The target is a bacterial OmpA-like domain, and the binder is a 117-residue nanobody. The site spans a helix, the target's last strand and nearby loop residues.

Target: MGVIRQISQVLQQESGMNLKIVGHTDADGSDENNLALSQKRAEAVKNALVSVYGIDANRLRAEGKGETEPVADNTTTDGKAQNRRVEFIKI

Starting nanobody: QVQLQESGGGLVQAGGSLRLSCAASGSGSSLNQMGWYRQAPGKQRELVAVIVDQIVIIADSVKGRFTISRDNAKNTVYLQMDSLRPEDTAVYYCNAQSEDRPGDNYWGQGTQVTVSS

Computed backbone of the complex, before any changes:
């Protein structure tokens, strides 16, 4: 909760800011499962911001990208760990 | 009493790259948030990228082109700016928050970035 609390503080400090929350997976598993998993992760973060920290839901979008946007090598343990991430994009 | 010193700004052609640095000095306060904002002439300041713990917030307009990173040993935050466009022209400001004094924002003096077409 500490990281989500800190994100909520940024959102409160920047009152006009809207945020897209994007979930990602590594390349293990099927495309369909990874899309669903990444969507659920992004939604869990959005729900925590709304329900625990009182952020207006209209300021937040949750989106899953599955494995389609890697930032590291999916053939290594370290690369897969980097790809399993949530991104926050100011829109 | 934290002091932020930006460097790395300048004039660059469109498509080029710049790397901004912001070194924090002063008290032993822990800085839990560091980042970059920018202000173009006639516009309001906007968030470009911020690191909070291990989490990055990045503006959609620069995602894929700009990368923020932090060196905790040097208390320095970096903004790698690639594929620069004329619309990136602005004064770039370093910002930090102290963990010990929530709500206290520290700002650098700004560094001009000018991207010519």
């Amino acid at each position: 909760m500490g990281v989500i609390r800190q994100i909520s503080q940024v959102l409160q400090q920047e009152s006009g800011m809207n945020l897209k929350i994007v979930g990602h997976t590594d390349a293990d598993g099927s495309d369909e499962n990874n899309l669903a998993l990444s969507q659920k992760r992004a939604e869990a973060v959005k729900n925590a911001l709304v329900s625990v920290y009182g952020i207006d839901a209209n300021r937040l979008r949750a989106e899953g990208k599955g494995e389609t946007e890697p930032v590291a090598d999916n053939t290594t343990t370290d690369g897969k760990a980097q790809n399993r991430r949530v991104e926050f994009i100011k829109i | 009493q934290v002091q932020l010193q930006e460097s790395g700004g300048g004039l660059v052609q469109a498509g080029g790259s710049l790397r901004l640095s912001c070194a924090a000095s002063g008290s032993g306060s822990s800085l839990n948030q560091m980042g970059w904002y920018r202000q173009a002439p006639g516009k309001q300041r906007e968030l470009v990228a911020v690191i909070v713990d291990q989490i990055v917030i990045i503006a959609d307009s620069v995602k894929g082109r700009f990368t923020i990173s932090r060196d905790n040993a040097k208390n320095t935050v970096y903004l790698q700016m690639d594929s620069l466009r004329p619309e990136d022209t602005a004064v770039y400001y370093c910002n930090a928050q102290s963990e010990d004094r929530p709500g206290d924002n520290y700002w650098g003096q700004g560094t001009q970035v000018t991207v010519s077409s």

Numbering runs sequentially along each chain, not by an antibody scheme. All structures and binding effects here are computed, not measured.

Initially, the nanobody's CDR2 lies against target Val3, Gln6, Ile7, Val10 and Phe88, and CDR3 reaches Gln13. Its framework forms salt bridges with target Glu14, Glu87 and Lys90. Each candidate is compared with the baseline, the best design so far, beginning with this one.

## Candidate 1: D100S

What happens when CDR3's Asp100 becomes serine?

Prediction: Binding is essentially unchanged. Neither residue touches the target consistently, which probably explains why the charge matters little in this design. The baseline stays.

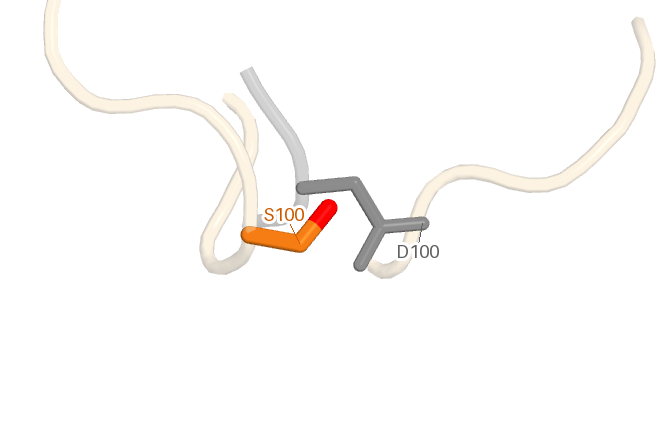
D100S, with the old side chain gray and the new one orange; target residues, blue in the close-ups, are too distant to appear here. Only one of the repeated predictions is pictured each time, with dashes for its possible hydrogen bonds; the description keeps to bonds found in a majority of the models.

## Candidate 2: I58M

How does methionine fare in place of CDR2's Ile58?

Prediction: Modelled binding is far weaker, so Ile58 stays. Its backbone hydrogen-bonds to the backbone of target Phe88 and Lys90, as neighboring strands do. With flexible methionine, the complex cannot be modelled reliably.

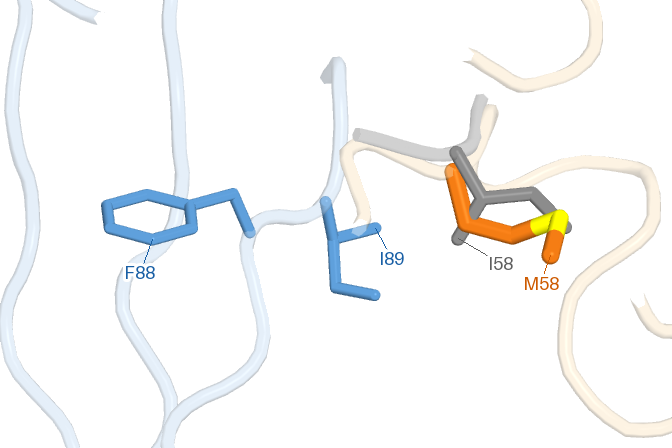
I58M beside target Phe88 and Ile89.

## Candidate 3: I58L

What about leucine, an isomer of isoleucine?

Prediction: I58L underperforms badly in silico and is dropped. Its docking is uncertain despite equal size and similar hydrophobicity. Leucine branches farther from the backbone, so shape may matter to the pairing with target Phe88 and Lys90.

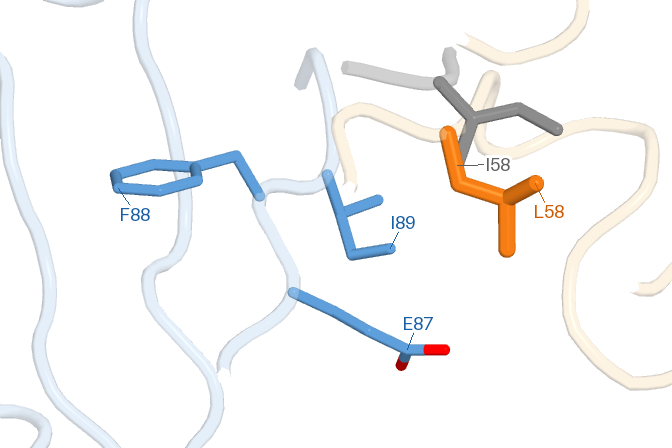
I58L near target Glu87, Phe88 and Ile89.

## Candidate 4: I57R

What does arginine do at CDR2 position 57?

Prediction: The nanobody is much less likely to bind, by the model. Ile57 nestles against target Ile7, Val10 and Phe88, while the mutant has no dependable placement. A long, charged side chain probably fits this hydrophobic patch poorly. Ile57 remains.

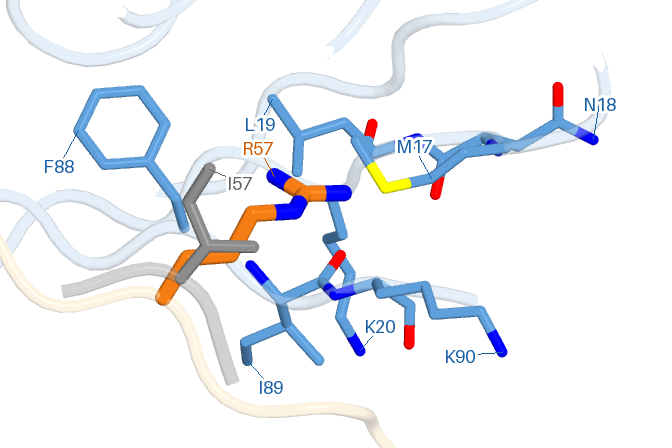
I57R overlaid on the baseline pose, near target Met17, Leu19, Phe88 and Lys90.

## Candidate 5: I55D

How does swapping CDR2's Ile55 for aspartate affect binding?

Prediction: Computed affinity is much lower, and the mutation is discarded. Ile55 covers target Val3, Ile7 and Phe88; with aspartate, the binding mode is unresolved. Burying a carboxylate among nonpolar groups would cost it water without supplying a partner.

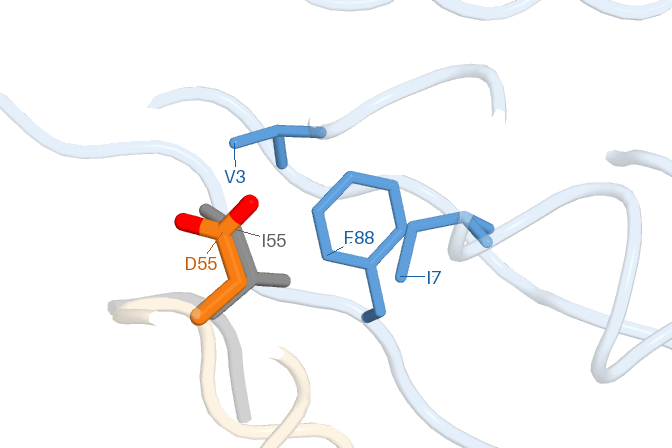
I55D overlaid on the baseline pose, with target Val3, Ile7 and Phe88.

## Candidate 6: I57F

How does an aromatic ring do at position 57?

Prediction: I57F heavily underperforms the baseline in silico and is set aside. No trustworthy arrangement emerges. Phenylalanine is hydrophobic, but may be too bulky for the space Ile57 fills beside target Ile7, Val10 and Phe88.

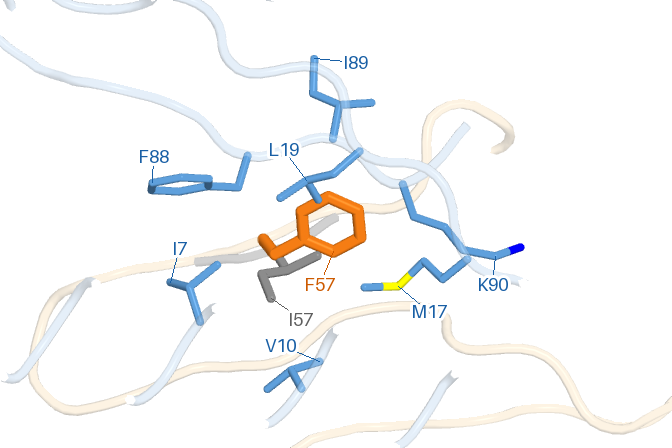
I57F overlaid on the baseline pose, among target Ile7, Val10, Leu19 and Phe88.

## Candidate 7: I57T

And threonine, which is smaller and branched like isoleucine?

Prediction: Modelled binding is much weaker, with the docking again in doubt. Threonine offers the patch less carbon and a polar hydroxyl. Together, the mutations here suggest that both size and hydrophobicity matter. Ile57 stays.

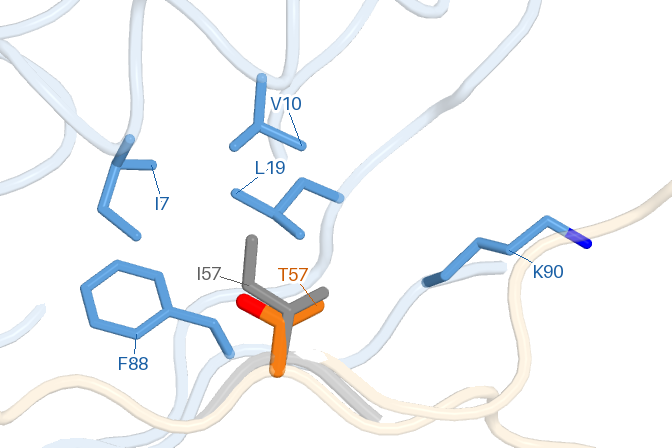
I57T overlaid on the baseline pose, near target Ile7, Val10 and Phe88.

## Candidate 8: I58V

What follows from shortening Ile58 to valine?

Prediction: Expected affinity is far lower, leaving the baseline in place. Valine keeps the strand-favoring branch next to the backbone, yet yields no convincing complex. Branching alone therefore cannot explain the preference for isoleucine.

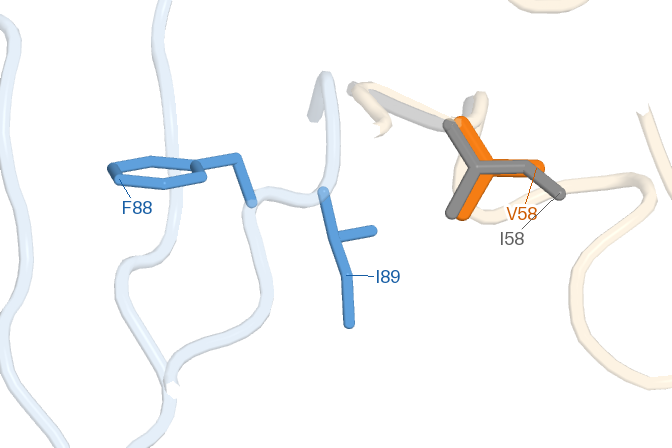
I58V beside target Phe88 and Ile89.

## Candidate 9: I58R

What if position 58 carries a positive charge?

Prediction: By the model, I58R is far less likely to bind, and it is dropped. Arginine could in principle pair with nearby target Glu87, but no reliable structure supports that or the original backbone bonds.

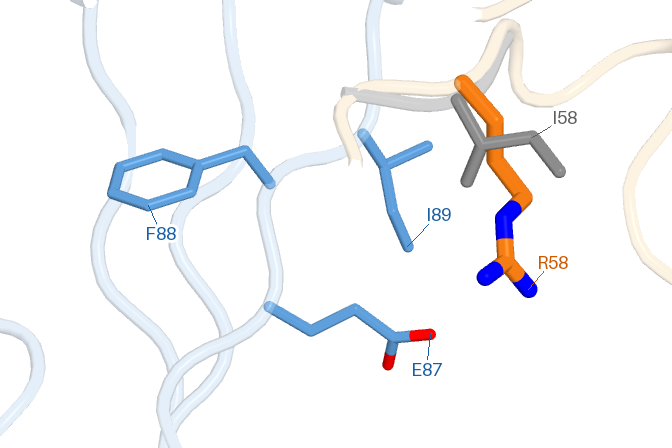
I58R near target Glu87, Phe88 and Ile89.

## Candidate 10: I58N

How does a small, neutral amide fare there?

Prediction: Computed binding is far weaker, so the baseline holds. The nanobody's placement is uncertain. Asparagine has little tendency to form strands and may not support the pairing with target Phe88 and Lys90.

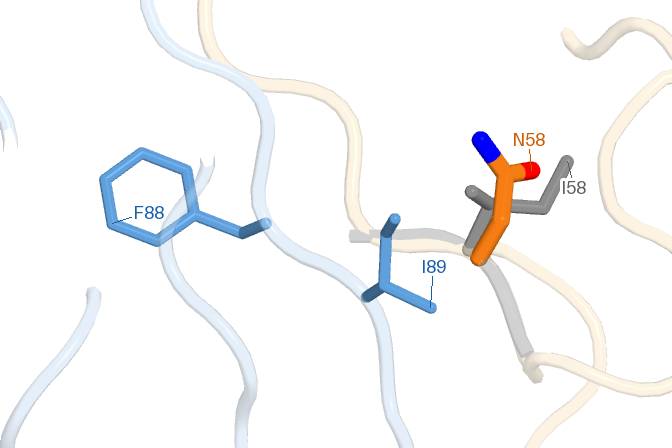
I58N overlaid on the baseline pose, beside target Phe88 and Ile89.

## Candidate 11: N32H

What does histidine do in place of CDR1's Asn32?

Prediction: Modelled affinity is about level, and Asn32 stays. It only grazes target Gln6, and histidine makes no lasting contact, so the position seems peripheral.

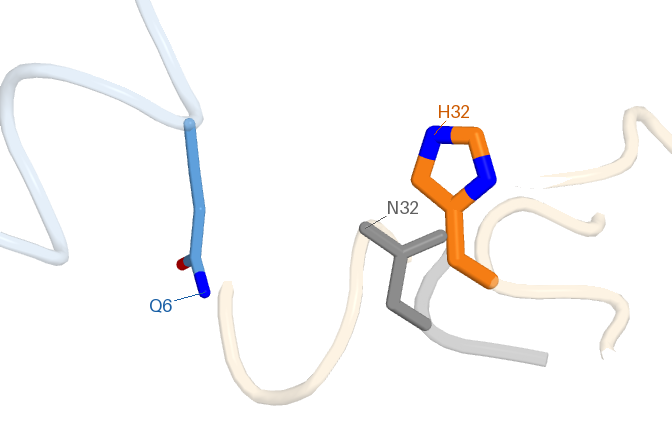
N32H near target Gln6.

## Candidate 12: V56L

What happens when CDR2's Val56 grows to leucine?

Prediction: V56L underperforms in silico and is not kept. Valine merely brushes target Phe88, yet the mutant's docking is unreliable. So light a contact does not explain the loss; valine may help shape CDR2.

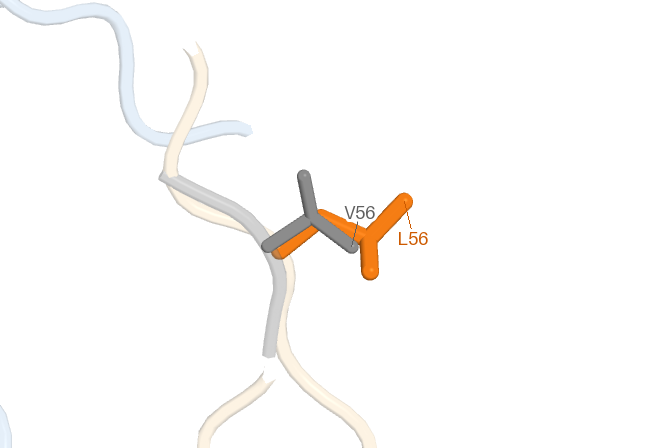
V56L, with no target residue near enough to show.

## Candidate 13: I58Q

How does glutamine, a longer amide, do at position 58?

Prediction: Expected binding is much weaker, with no credible placement, and Ile58 stays. Any of these replacements could make its backbone bonds, so the contacts do not explain the pattern. Isoleucine's exact shape may hold this strand in position.

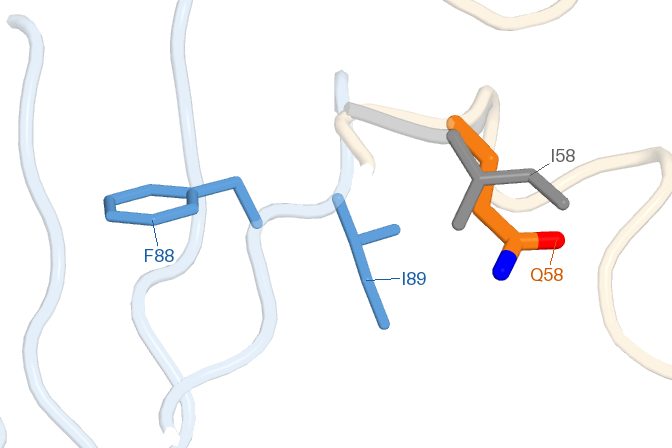
I58Q beside target Phe88 and Ile89.

## Candidate 14: E99I

What comes of replacing CDR3's Glu99 with isoleucine?

Prediction: Computed affinity is higher, and E99I enters the baseline. Glutamate had no consistent partner, whereas isoleucine rests against target Gln6 and Gln9, plausibly using their nonpolar stems. New hydrogen bonds also link nanobody Gln33 to target Gln13, and nanobody Asp53 to target Gln6.

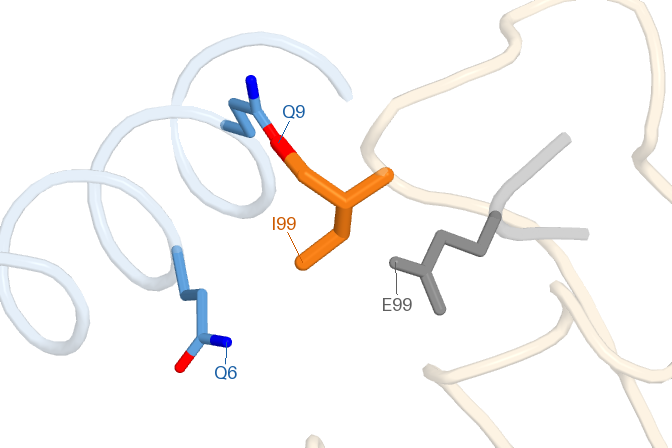
E99I with target Gln6 and Gln9, the previous binder overlaid on the new pose.

## Candidate 15: Q97R

What does arginine do in place of CDR3's Gln97?

Prediction: The candidate outperforms the baseline by a wide margin in silico, making E99I+Q97R the new baseline. Glutamine hydrogen-bonded to target Gln13; arginine lies against that residue instead. Its longer side chain may cover the helix better. Nanobody Asp53 also settles against target Gln6.

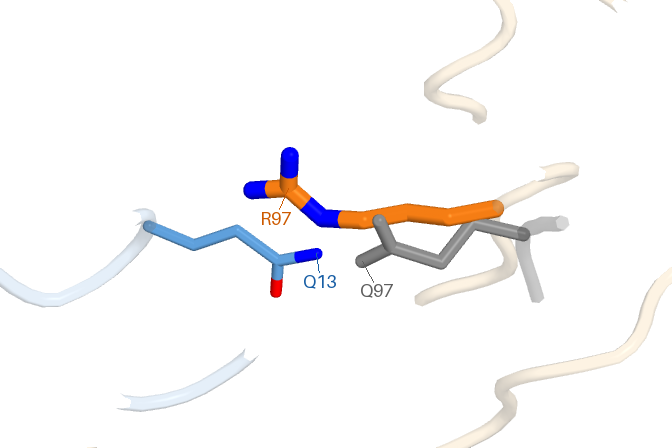
Q97R beside target Gln13.

## Candidate 16: D53N

What is the effect of turning CDR2's Asp53 into asparagine?

Prediction: Modelled binding is stronger, and D53N is kept. Both residues touch and hydrogen-bond to target Gln6, so a neutral amide may offer the same contact at a lower cost of shedding water. Elsewhere, nanobody Leu47 gains a backbone hydrogen bond to target Lys90, while Ile57 loses contact with target Phe88.

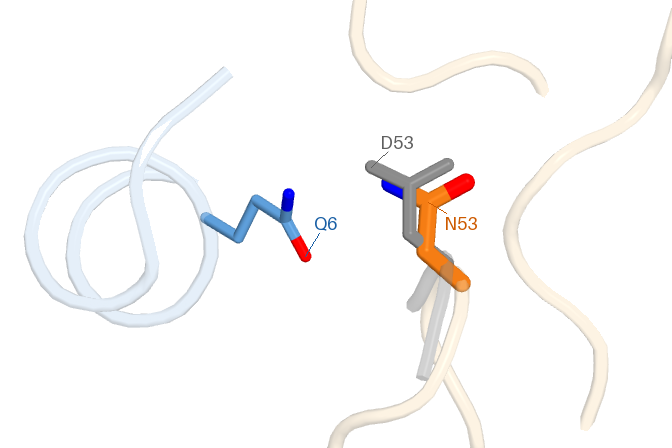
D53N beside target Gln6.

## What the target favors

The best design is D53N+Q97R+E99I, with predicted binding far stronger than the starting nanobody's.

Final sequence: QVQLQESGGGLVQAGGSLRLSCAASGSGSSLNQMGWYRQAPGKQRELVAVIVNQIVIIADSVKGRFTISRDNAKNTVYLQMDSLRPEDTAVYYCNARSIDRPGDNYWGQGTQVTVSS

Its interface is modelled with confidence. Here Arg97 also hydrogen-bonds to target Gln13, Ile99 touches target Gln9, and the once idle Asp100 forms a salt bridge with target Arg5.

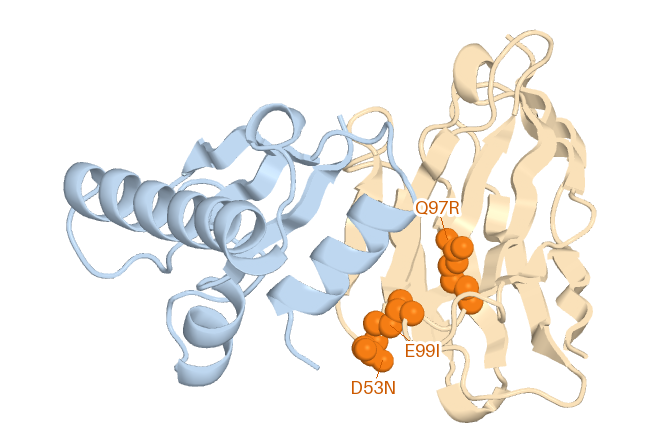
The final complex, with the target pale blue, the nanobody pale orange and the mutated side chains as orange spheres.

The predictions favor isoleucine at nanobody positions 55 and 57, covering the hydrophobic patch of target Val3, Ile7, Val10 and Phe88. They also favor Ile58, whose backbone pairs with the target's last strand, with Val56 nearby. Along the target's glutamine-rich helix, they prefer neutral Asn53 at Gln6, nonpolar Ile99 at Gln9 and long Arg97 at Gln13.

The framework contacts persist but were not tested by mutation: nanobody Tyr37 meets target Glu14, Glu46 and Asp60 hold target Lys90, and Lys63 pairs with target Glu87.

The predictions argue against charge on the hydrophobic patch, bulk or polarity at position 57, and even conservative swaps at positions 56 and 58.